Mutating an antibody Fv against a STAS/SEC14 domain-containing protein

The target is a STAS/SEC14 domain-containing protein from Cytophagales.

Target sequence: MPHTLINSFGKPYLITEWDEANQWLYNRWMGLLSTENVIQGAVEGLNLMQQTGATAILNDNREVTGSWNQANEYLAQEWMPRAVALGLRRFAHVLAPGIFAQMSAEQLHVHVGSQFEMQLFNDLDTARQWLQAARLATSA

Starting Fv, numbered sequentially along each chain: VH: QVQLVQSGAEVKKPGASVKVSCKAFGYTSKKLGLHWVRQAPGQGLEWVGWIIPGVNVINYAQKFQGRVTMTRDTSISTAYMELSRLRSDDTAVYYCARPDPREKHGEIWGQGTMVTVSS VL: DIQMTQSPSSVSASVGDRVTIACRASESGVKLVNWYQQRPGKAPQLLIYAVSNLASGVPSRFSGSGSGTDFTLTINSLQPEDFATYYCQQDLSFPYTFGGGTKLEIK

Here is the predicted structure of the unmutated complex.
Amino acid sequence: MPHTLINSFGKPYLITEWDEANQWLYNRWMGLLSTENVIQGAVEGLNLMQQTGATAILNDNREVTGSWNQANEYLAQEWMPRAVALGLRRFAHVLAPGIFAQMSAEQLHVHVGSQFEMQLFNDLDTARQWLQAARLATSA
Amino acid sequence: QVQLVQSGAEVKKPGASVKVSCKAFGYTSKKLGLHWVRQAPGQGLEWVGWIIPGVNVINYAQKFQGRVTMTRDTSISTAYMELSRLRSDDTAVYYCARPDPREKHGEIWGQGTMVTVSS
Amino acid sequence: DIQMTQSPSSVSASVGDRVTIACRASESGVKLVNWYQQRPGKAPQLLIYAVSNLASGVPSRFSGSGSGTDFTLTINSLQPEDFATYYCQQDLSFPYTFGGGTKLEIK
Repeated sequence: MPHTLINSFGKPYLITEWDEANQWLYNRWMGLLSTENVIQGAVEGLNLMQQTGATAILNDNREVTGSWNQANEYLAQEWMPRAVALGLRRFAHVLAPGIFAQMSAEQLHVHVGSQFEMQLFNDLDTARQWLQAARLATSA
Repeated sequence: QVQLVQSGAEVKKPGASVKVSCKAFGYTSKKLGLHWVRQAPGQGLEWVGWIIPGVNVINYAQKFQGRVTMTRDTSISTAYMELSRLRSDDTAVYYCARPDPREKHGEIWGQGTMVTVSS
Repeated sequence: DIQMTQSPSSVSASVGDRVTIACRASESGVKLVNWYQQRPGKAPQLLIYAVSNLASGVPSRFSGSGSGTDFTLTINSLQPEDFATYYCQQDLSFPYTFGGGTKLEIK
């Protein structure tokens, strides 16, 4: 079942769901995200990882606008260790079109280091293919 | 050099409220979680909740939901925990704690605030 | 909620002894388990994070281990300053929870 997070204006900013066929969490973010939105969504992501056993995330930012870089301190220092402990191995990030959202994702990528595999993509299909290829290699 | 200093001891009657403060000195991040943990006399540690002071992201342990409020005033680098409808089993030392931004995997704890609830 | 069950509740030991303290999680897969030391009248101090990693400045006589539901803190060659209360804690998921504590007393 998809989980929808709604901002204080009553608008969805994250739809997240377990893709059982592909064995990843699919996060579809949208709009101008506050730091609060990003952190609350990240916490929900941890809850879903615990519930599903997901080891991969498809993080879709194509509908995101503006910078979310101010959330990166929380993501690097608190979210990443917990995500790794829950089994995260691969994080595919589909970039937003705007430069400030792209810079936010690049800063997140710097913080990942060797903790798990993170890749940035310009389109959803390429991101999906990358996660699918990694899944097949693991099950072989 | 980074330090958390908490407000002084409080004595309260059942049914009252208490507000404990936790002021940060030196460099500290407003985007990382600040935790509140309590310890009744002679007992173990109990997590009360968590707040990120730079944003309004908060999580309370279910046991305290509805009685605890965590707030902050970032202009004076101070976080607050308020506990209402006090009862005698709320008597405890209340600690604030957070990650040390200068040391990987370090923690900074306040000195504790004794709250005594007695009729 | 993930419950942490700690044993024993107390132990008497002598300087130089080896002591092992156990902690059991109510669920498997709890991979973020911390250990704290608390001296009387003081705030807790972090000793071990993420099961087995020593916090900065912690002597090598302390070690942590475990997997699944079972975790241990081991103190090799006890020193006088090690007589304190020890708590395990999970900080994987909210609410974070502590074990009931183990008081280490001098024999």

All structures and binding effects described here are computed rather than measured.

Step 1. As a result of H:S29K, predicted affinity falls sharply. (H: and L: mark the binder's heavy and light chains; target residues have no prefix.) This CDR-H1 serine hydrogen-bonds to E73, whereas the lysine variant cannot be placed reliably. Although lysine complements glutamate in charge, the site may need a short polar side chain. The starting design remains the incumbent, the best so far.

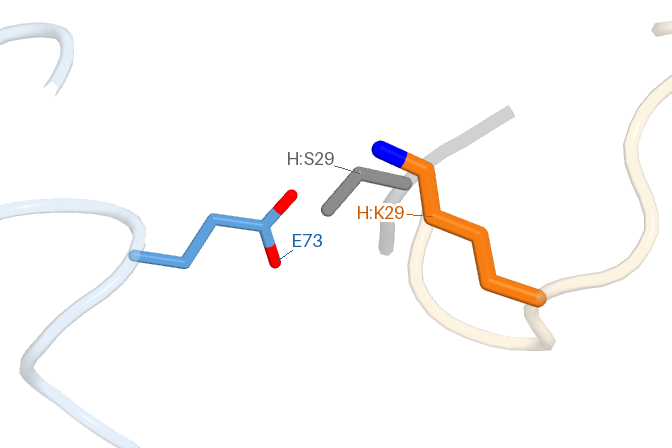
H:S29K laid onto the earlier pose beside E73, with the old side chain gray, the new one orange and target residues blue. Here and below, any dashes link polar atoms that lie close in one sampled model; a bond that most other predictions lack is treated as absent in the text.

Step 2. The L:K31I variant's predicted affinity is much lower. The CDR-L1 lysine rests against A85, and with isoleucine no dependable binding mode emerges. A branched hydrocarbon may be a poor substitute for a flexible chain with a charged tip. Lysine stays.

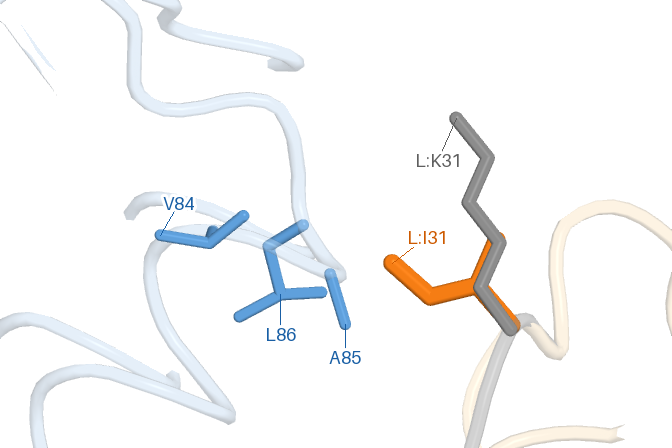
L:K31I overlaid on the earlier pose, with V84, A85 and L86.

Step 3. If H:G33S is applied, binding is expected to go up. This CDR-H1 position keeps its backbone hydrogen bond to E78, and the new hydroxyl adds another, plausibly explaining the gain. The pose also shifts: H:P99 meets E78, H:H105 meets P81 and L:L92 meets Q50, while L:Y96 loses its hydrogen bond to R82. The variant becomes the incumbent.

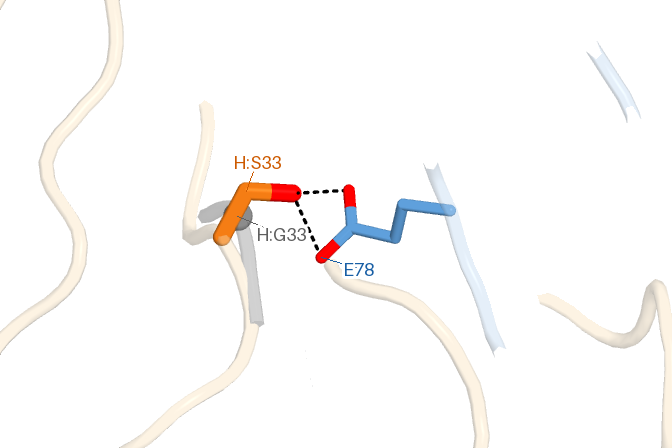
H:G33S with target residue E78.

Step 4. With L:L32Q, computed affinity drops steeply. The CDR-L1 leucine lies against R82 and L86, but the glutamine variant's placement is uncertain. A polar amide probably suits the hydrocarbon parts of those side chains poorly. Leucine is retained.

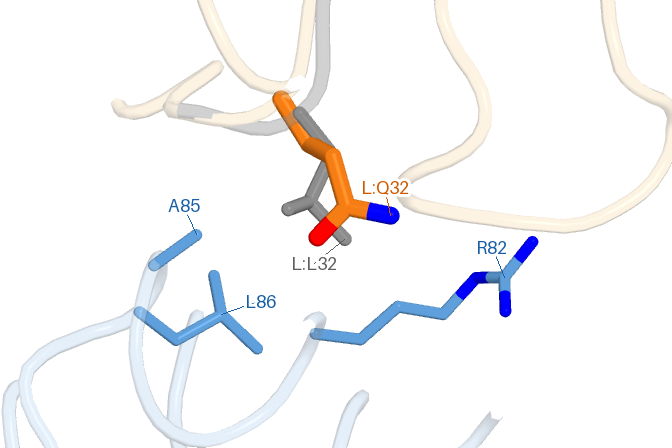
L:L32Q superimposed on the earlier pose, with R82, A85 and L86.

Step 5. The L:V30L variant's predicted affinity increases greatly. Valine at this CDR-L1 position has no consistent target contact, and leucine only grazes Q50. Nearby, however, the L:G29 backbone gains a hydrogen bond to Q50, and L:L92 settles against N47. The benefit may therefore be indirect, arising from better positioned light-chain loops. The mutation is carried forward.

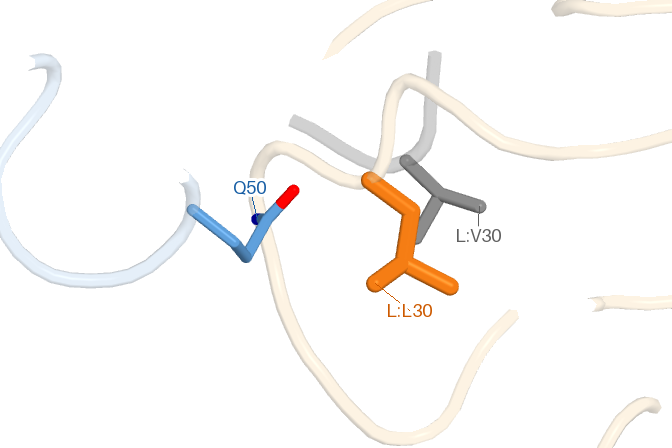
L:V30L with target residue Q50.

Step 6. If L:K31R is applied, modelled binding stays about flat. In the incumbent, lysine only brushes Q50, A85 and L86. Arginine packs against L86 and hydrogen-bonds to that residue's backbone, while its own backbone bonds to Q50. These additions bring no clear benefit, so lysine stays. Taken with step 2, this suggests that either long, positive side chain serves.

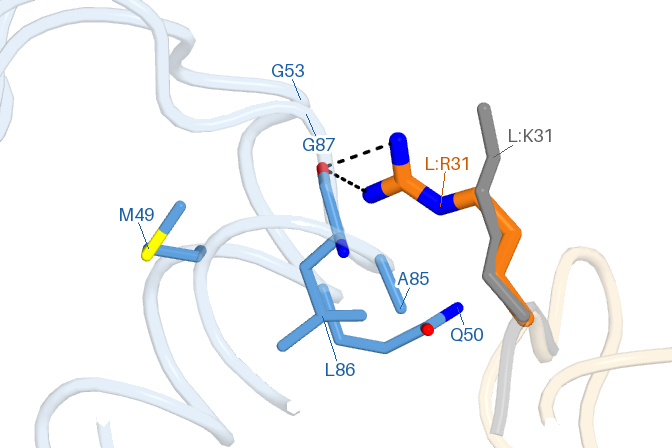
L:K31R with target residues including Q50, A85 and L86.

Step 7. As a result of H:V55K, predicted affinity decreases markedly. The CDR-H2 valine sits against T35. Lysine keeps that contact and reaches Q70, but H:V57 loses its packing with I39. Accommodating a long, charged side chain may disturb the neighboring hydrophobic contact. The incumbent stands.

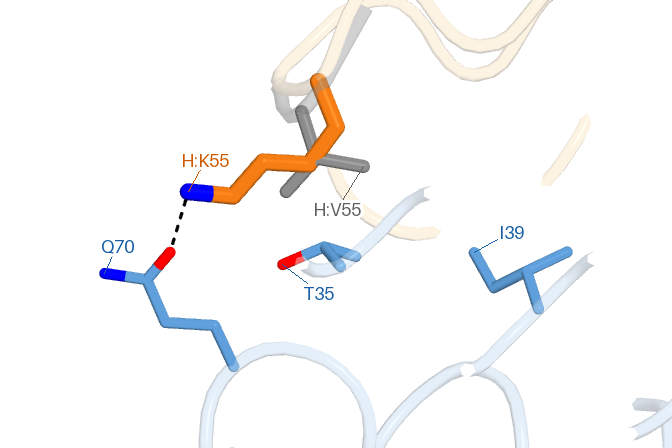
H:V55K with T35, I39 and Q70.

Step 8. The H:S33A variant's computed affinity is far lower. Alanine loses both the side-chain and backbone hydrogen bonds to E78, scarcely touching it. Packing of H:L32 with E78 and L:L92 with N47 also disappears. New backbone bonds from L:K31 to Q50 and L:D91 to R82 apparently cannot compensate. As in step 3, the hydroxyl seems important, and serine stays.

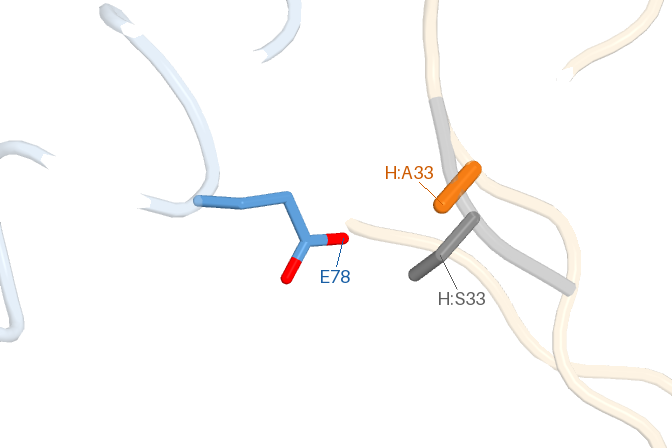
H:S33A with target residue E78.

Step 9. If L:S93D is applied, binding is predicted to go down substantially. The CDR-L3 serine only skims N47, whereas aspartate hydrogen-bonds to it. Elsewhere, H:H35 and H:W50 gain contacts with E78, and the L:K31 backbone bonds to Q50. However, H:K31 loses its hydrogen bond to Q70, and H:L32 no longer packs against E73 or E78. The added charge may unsettle the wider interface at the expense of CDR-H1. The mutation is dropped.

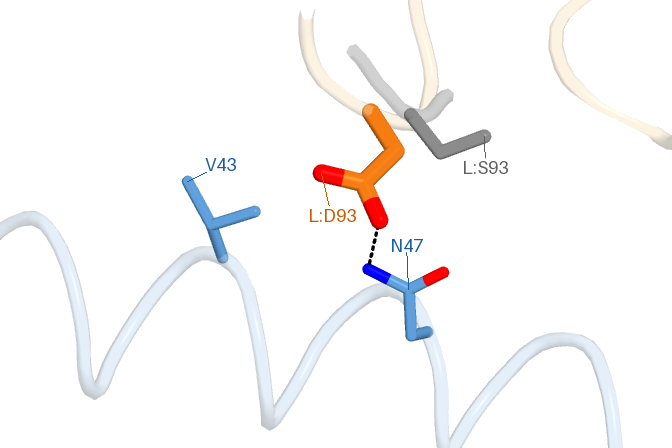
L:S93D with V43 and N47.

Step 10. With H:V55L, predicted affinity roughly holds. Leucine leans on T35 just as valine does, so the larger hydrophobic side chain appears to fit without adding anything useful. The incumbent keeps valine.

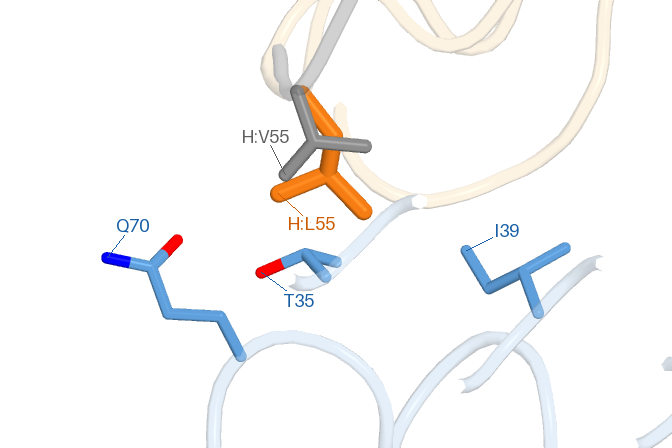
H:V55L with T35, I39 and Q70.

Step 11. The H:S33R variant's modelled affinity decreases severely. Serine hydrogen-bonds to E78, while the arginine variant yields no trustworthy pose. Arginine could in principle pair with glutamate, but it is probably too bulky here. Serine, which combines small size with a hydrogen-bond donor, remains.

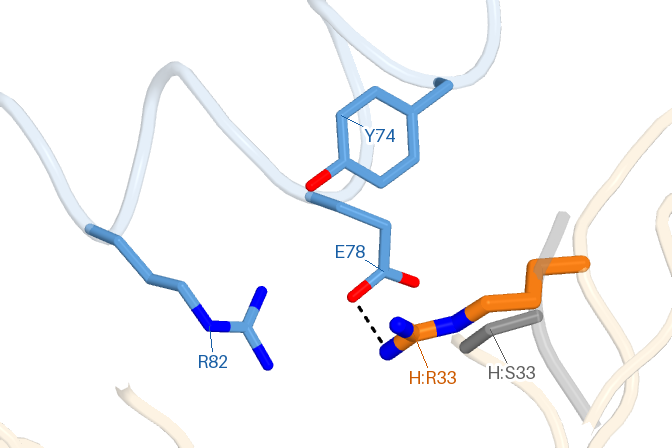
H:S33R with Y74, E78 and R82.

Step 12. If L:F94P is applied, binding is expected to improve. Both residues make only glancing contact with V43 from CDR-L3. Elsewhere, H:K31 gains packing with Q70, and the L:D91 backbone gains a hydrogen bond to R82. The local contact does not explain the result, though proline may hold the loop in a favorable shape by restricting its backbone. This variant becomes the incumbent.

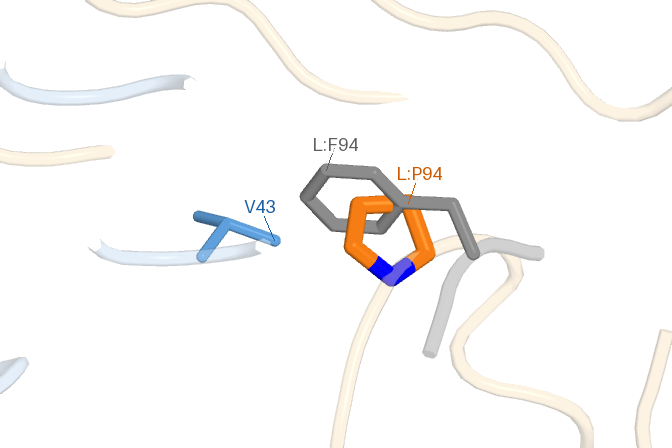
L:F94P with target residue V43.

Step 13. After H:R102K, computed affinity is essentially unchanged. Neither residue engages the target consistently from this CDR-H3 position, which may be why the conservative swap is tolerated, even though H:K31 loses its packing with Q70. Arginine stays.

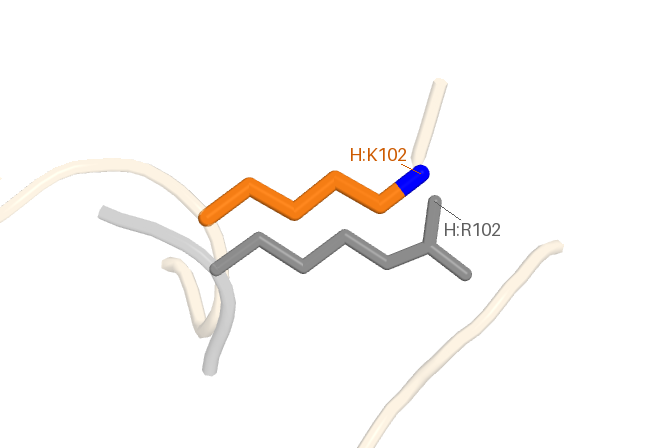
H:R102K, with no target residue near enough to be drawn.

Step 14. The H:V55G variant's predicted affinity is about maintained. Glycine gives up the T35 contact and H:K31 loses its packing with Q70, while H:V57 picks up Q40. Valine's side chain thus looks dispensable, suggesting that the penalty in step 7 comes from introducing lysine. The incumbent is unchanged.

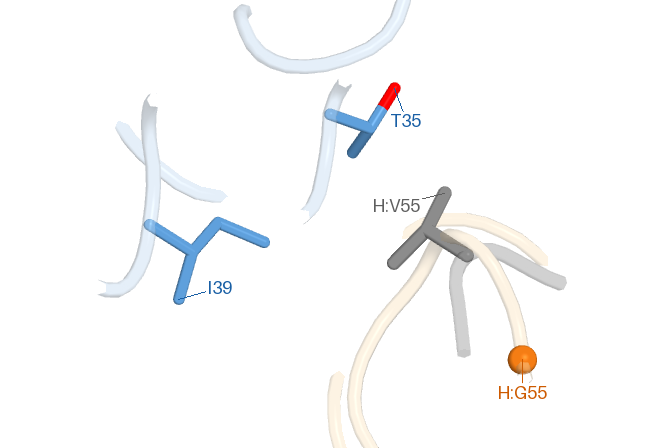
H:V55G with T35 and I39.

Step 15. If H:L32I is applied, modelled binding stays roughly level. The CDR-H1 leucine lies across E73, Q77 and E78, and isoleucine retains E73 and Q77. Next door, H:K31 trades its Q70 packing for a backbone-to-backbone hydrogen bond with Y74. The changes may offset one another, and leucine is kept.

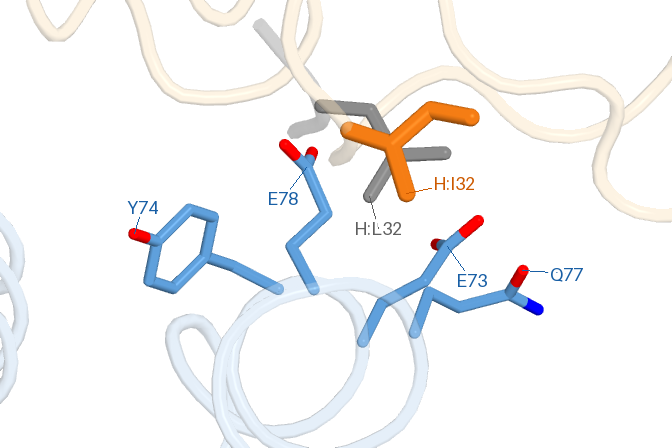
H:L32I with E73, Y74, Q77 and E78.

Step 16. With L:S93F, predicted affinity holds about steady. In the current incumbent, serine hydrogen-bonds to N47; phenylalanine instead packs against V43, E44 and N47. H:W50 gains contact with V43 and H:K104 with P81, but L:D91 loses its backbone bond to R82. Added packing seems to balance lost hydrogen bonds, and tolerance of a large ring points to charge rather than size as aspartate's problem in step 9. Serine stays.

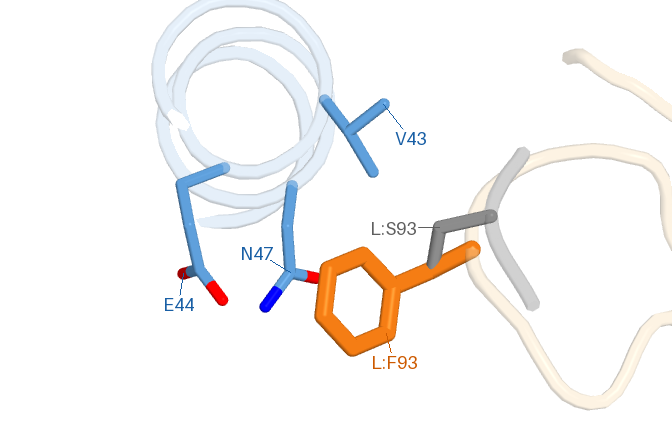
L:S93F with V43, E44 and N47.

The best design of the series is H:G33S + L:V30L + L:F94P. Its interface is modelled with confidence, and it is predicted to bind far better than the start.

Final sequence: VH: QVQLVQSGAEVKKPGASVKVSCKAFGYTSKKLSLHWVRQAPGQGLEWVGWIIPGVNVINYAQKFQGRVTMTRDTSISTAYMELSRLRSDDTAVYYCARPDPREKHGEIWGQGTMVTVSS VL: DIQMTQSPSSVSASVGDRVTIACRASESGLKLVNWYQQRPGKAPQLLIYAVSNLASGVPSRFSGSGSGTDFTLTINSLQPEDFATYYCQQDLSPPYTFGGGTKLEIK

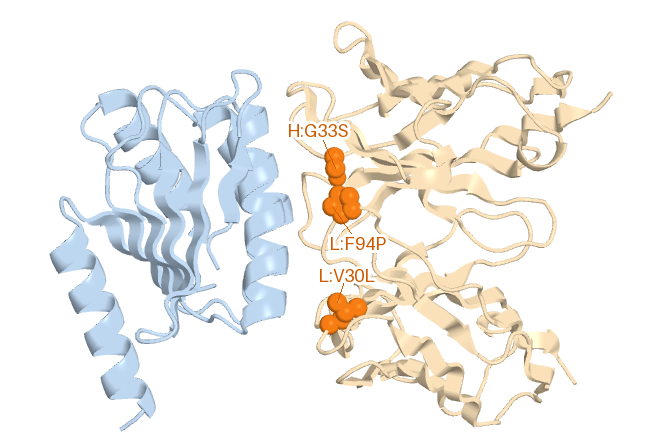
The whole final complex, with the target pale blue, the binder pale orange and side chains that differ from the start as orange spheres.

On this largely helical site, the predictions favor a CDR-H1 that meets the target's glutamates with small hydrogen-bond donors: H:S29 for E73 and H:S33 for E78. Between them, leucine or isoleucine at H:32 covers E73 and Q77. In CDR-H2, hydrophobic H:W50, H:I52 and H:V57 together cover Y74 and I39, although these positions are untested.

In the light chain, the predictions favor hydrophobic L:L32 against R82 and L86, with lysine or arginine at L:31. Leucine at L:30 and proline at L:94 are preferred despite little direct contact, probably because they shape the loops. Those loops present backbone hydrogen bonds to Q50, the L:D91 salt bridge to R82, and L:L92 packing against L46, N47, Q50 and L86.

The substitutions to avoid, by the same predictions, are long positive side chains at H:29, H:33 and H:55, loss of the H:S33 hydroxyl, isoleucine at L:31, glutamine at L:32 and aspartate at L:93.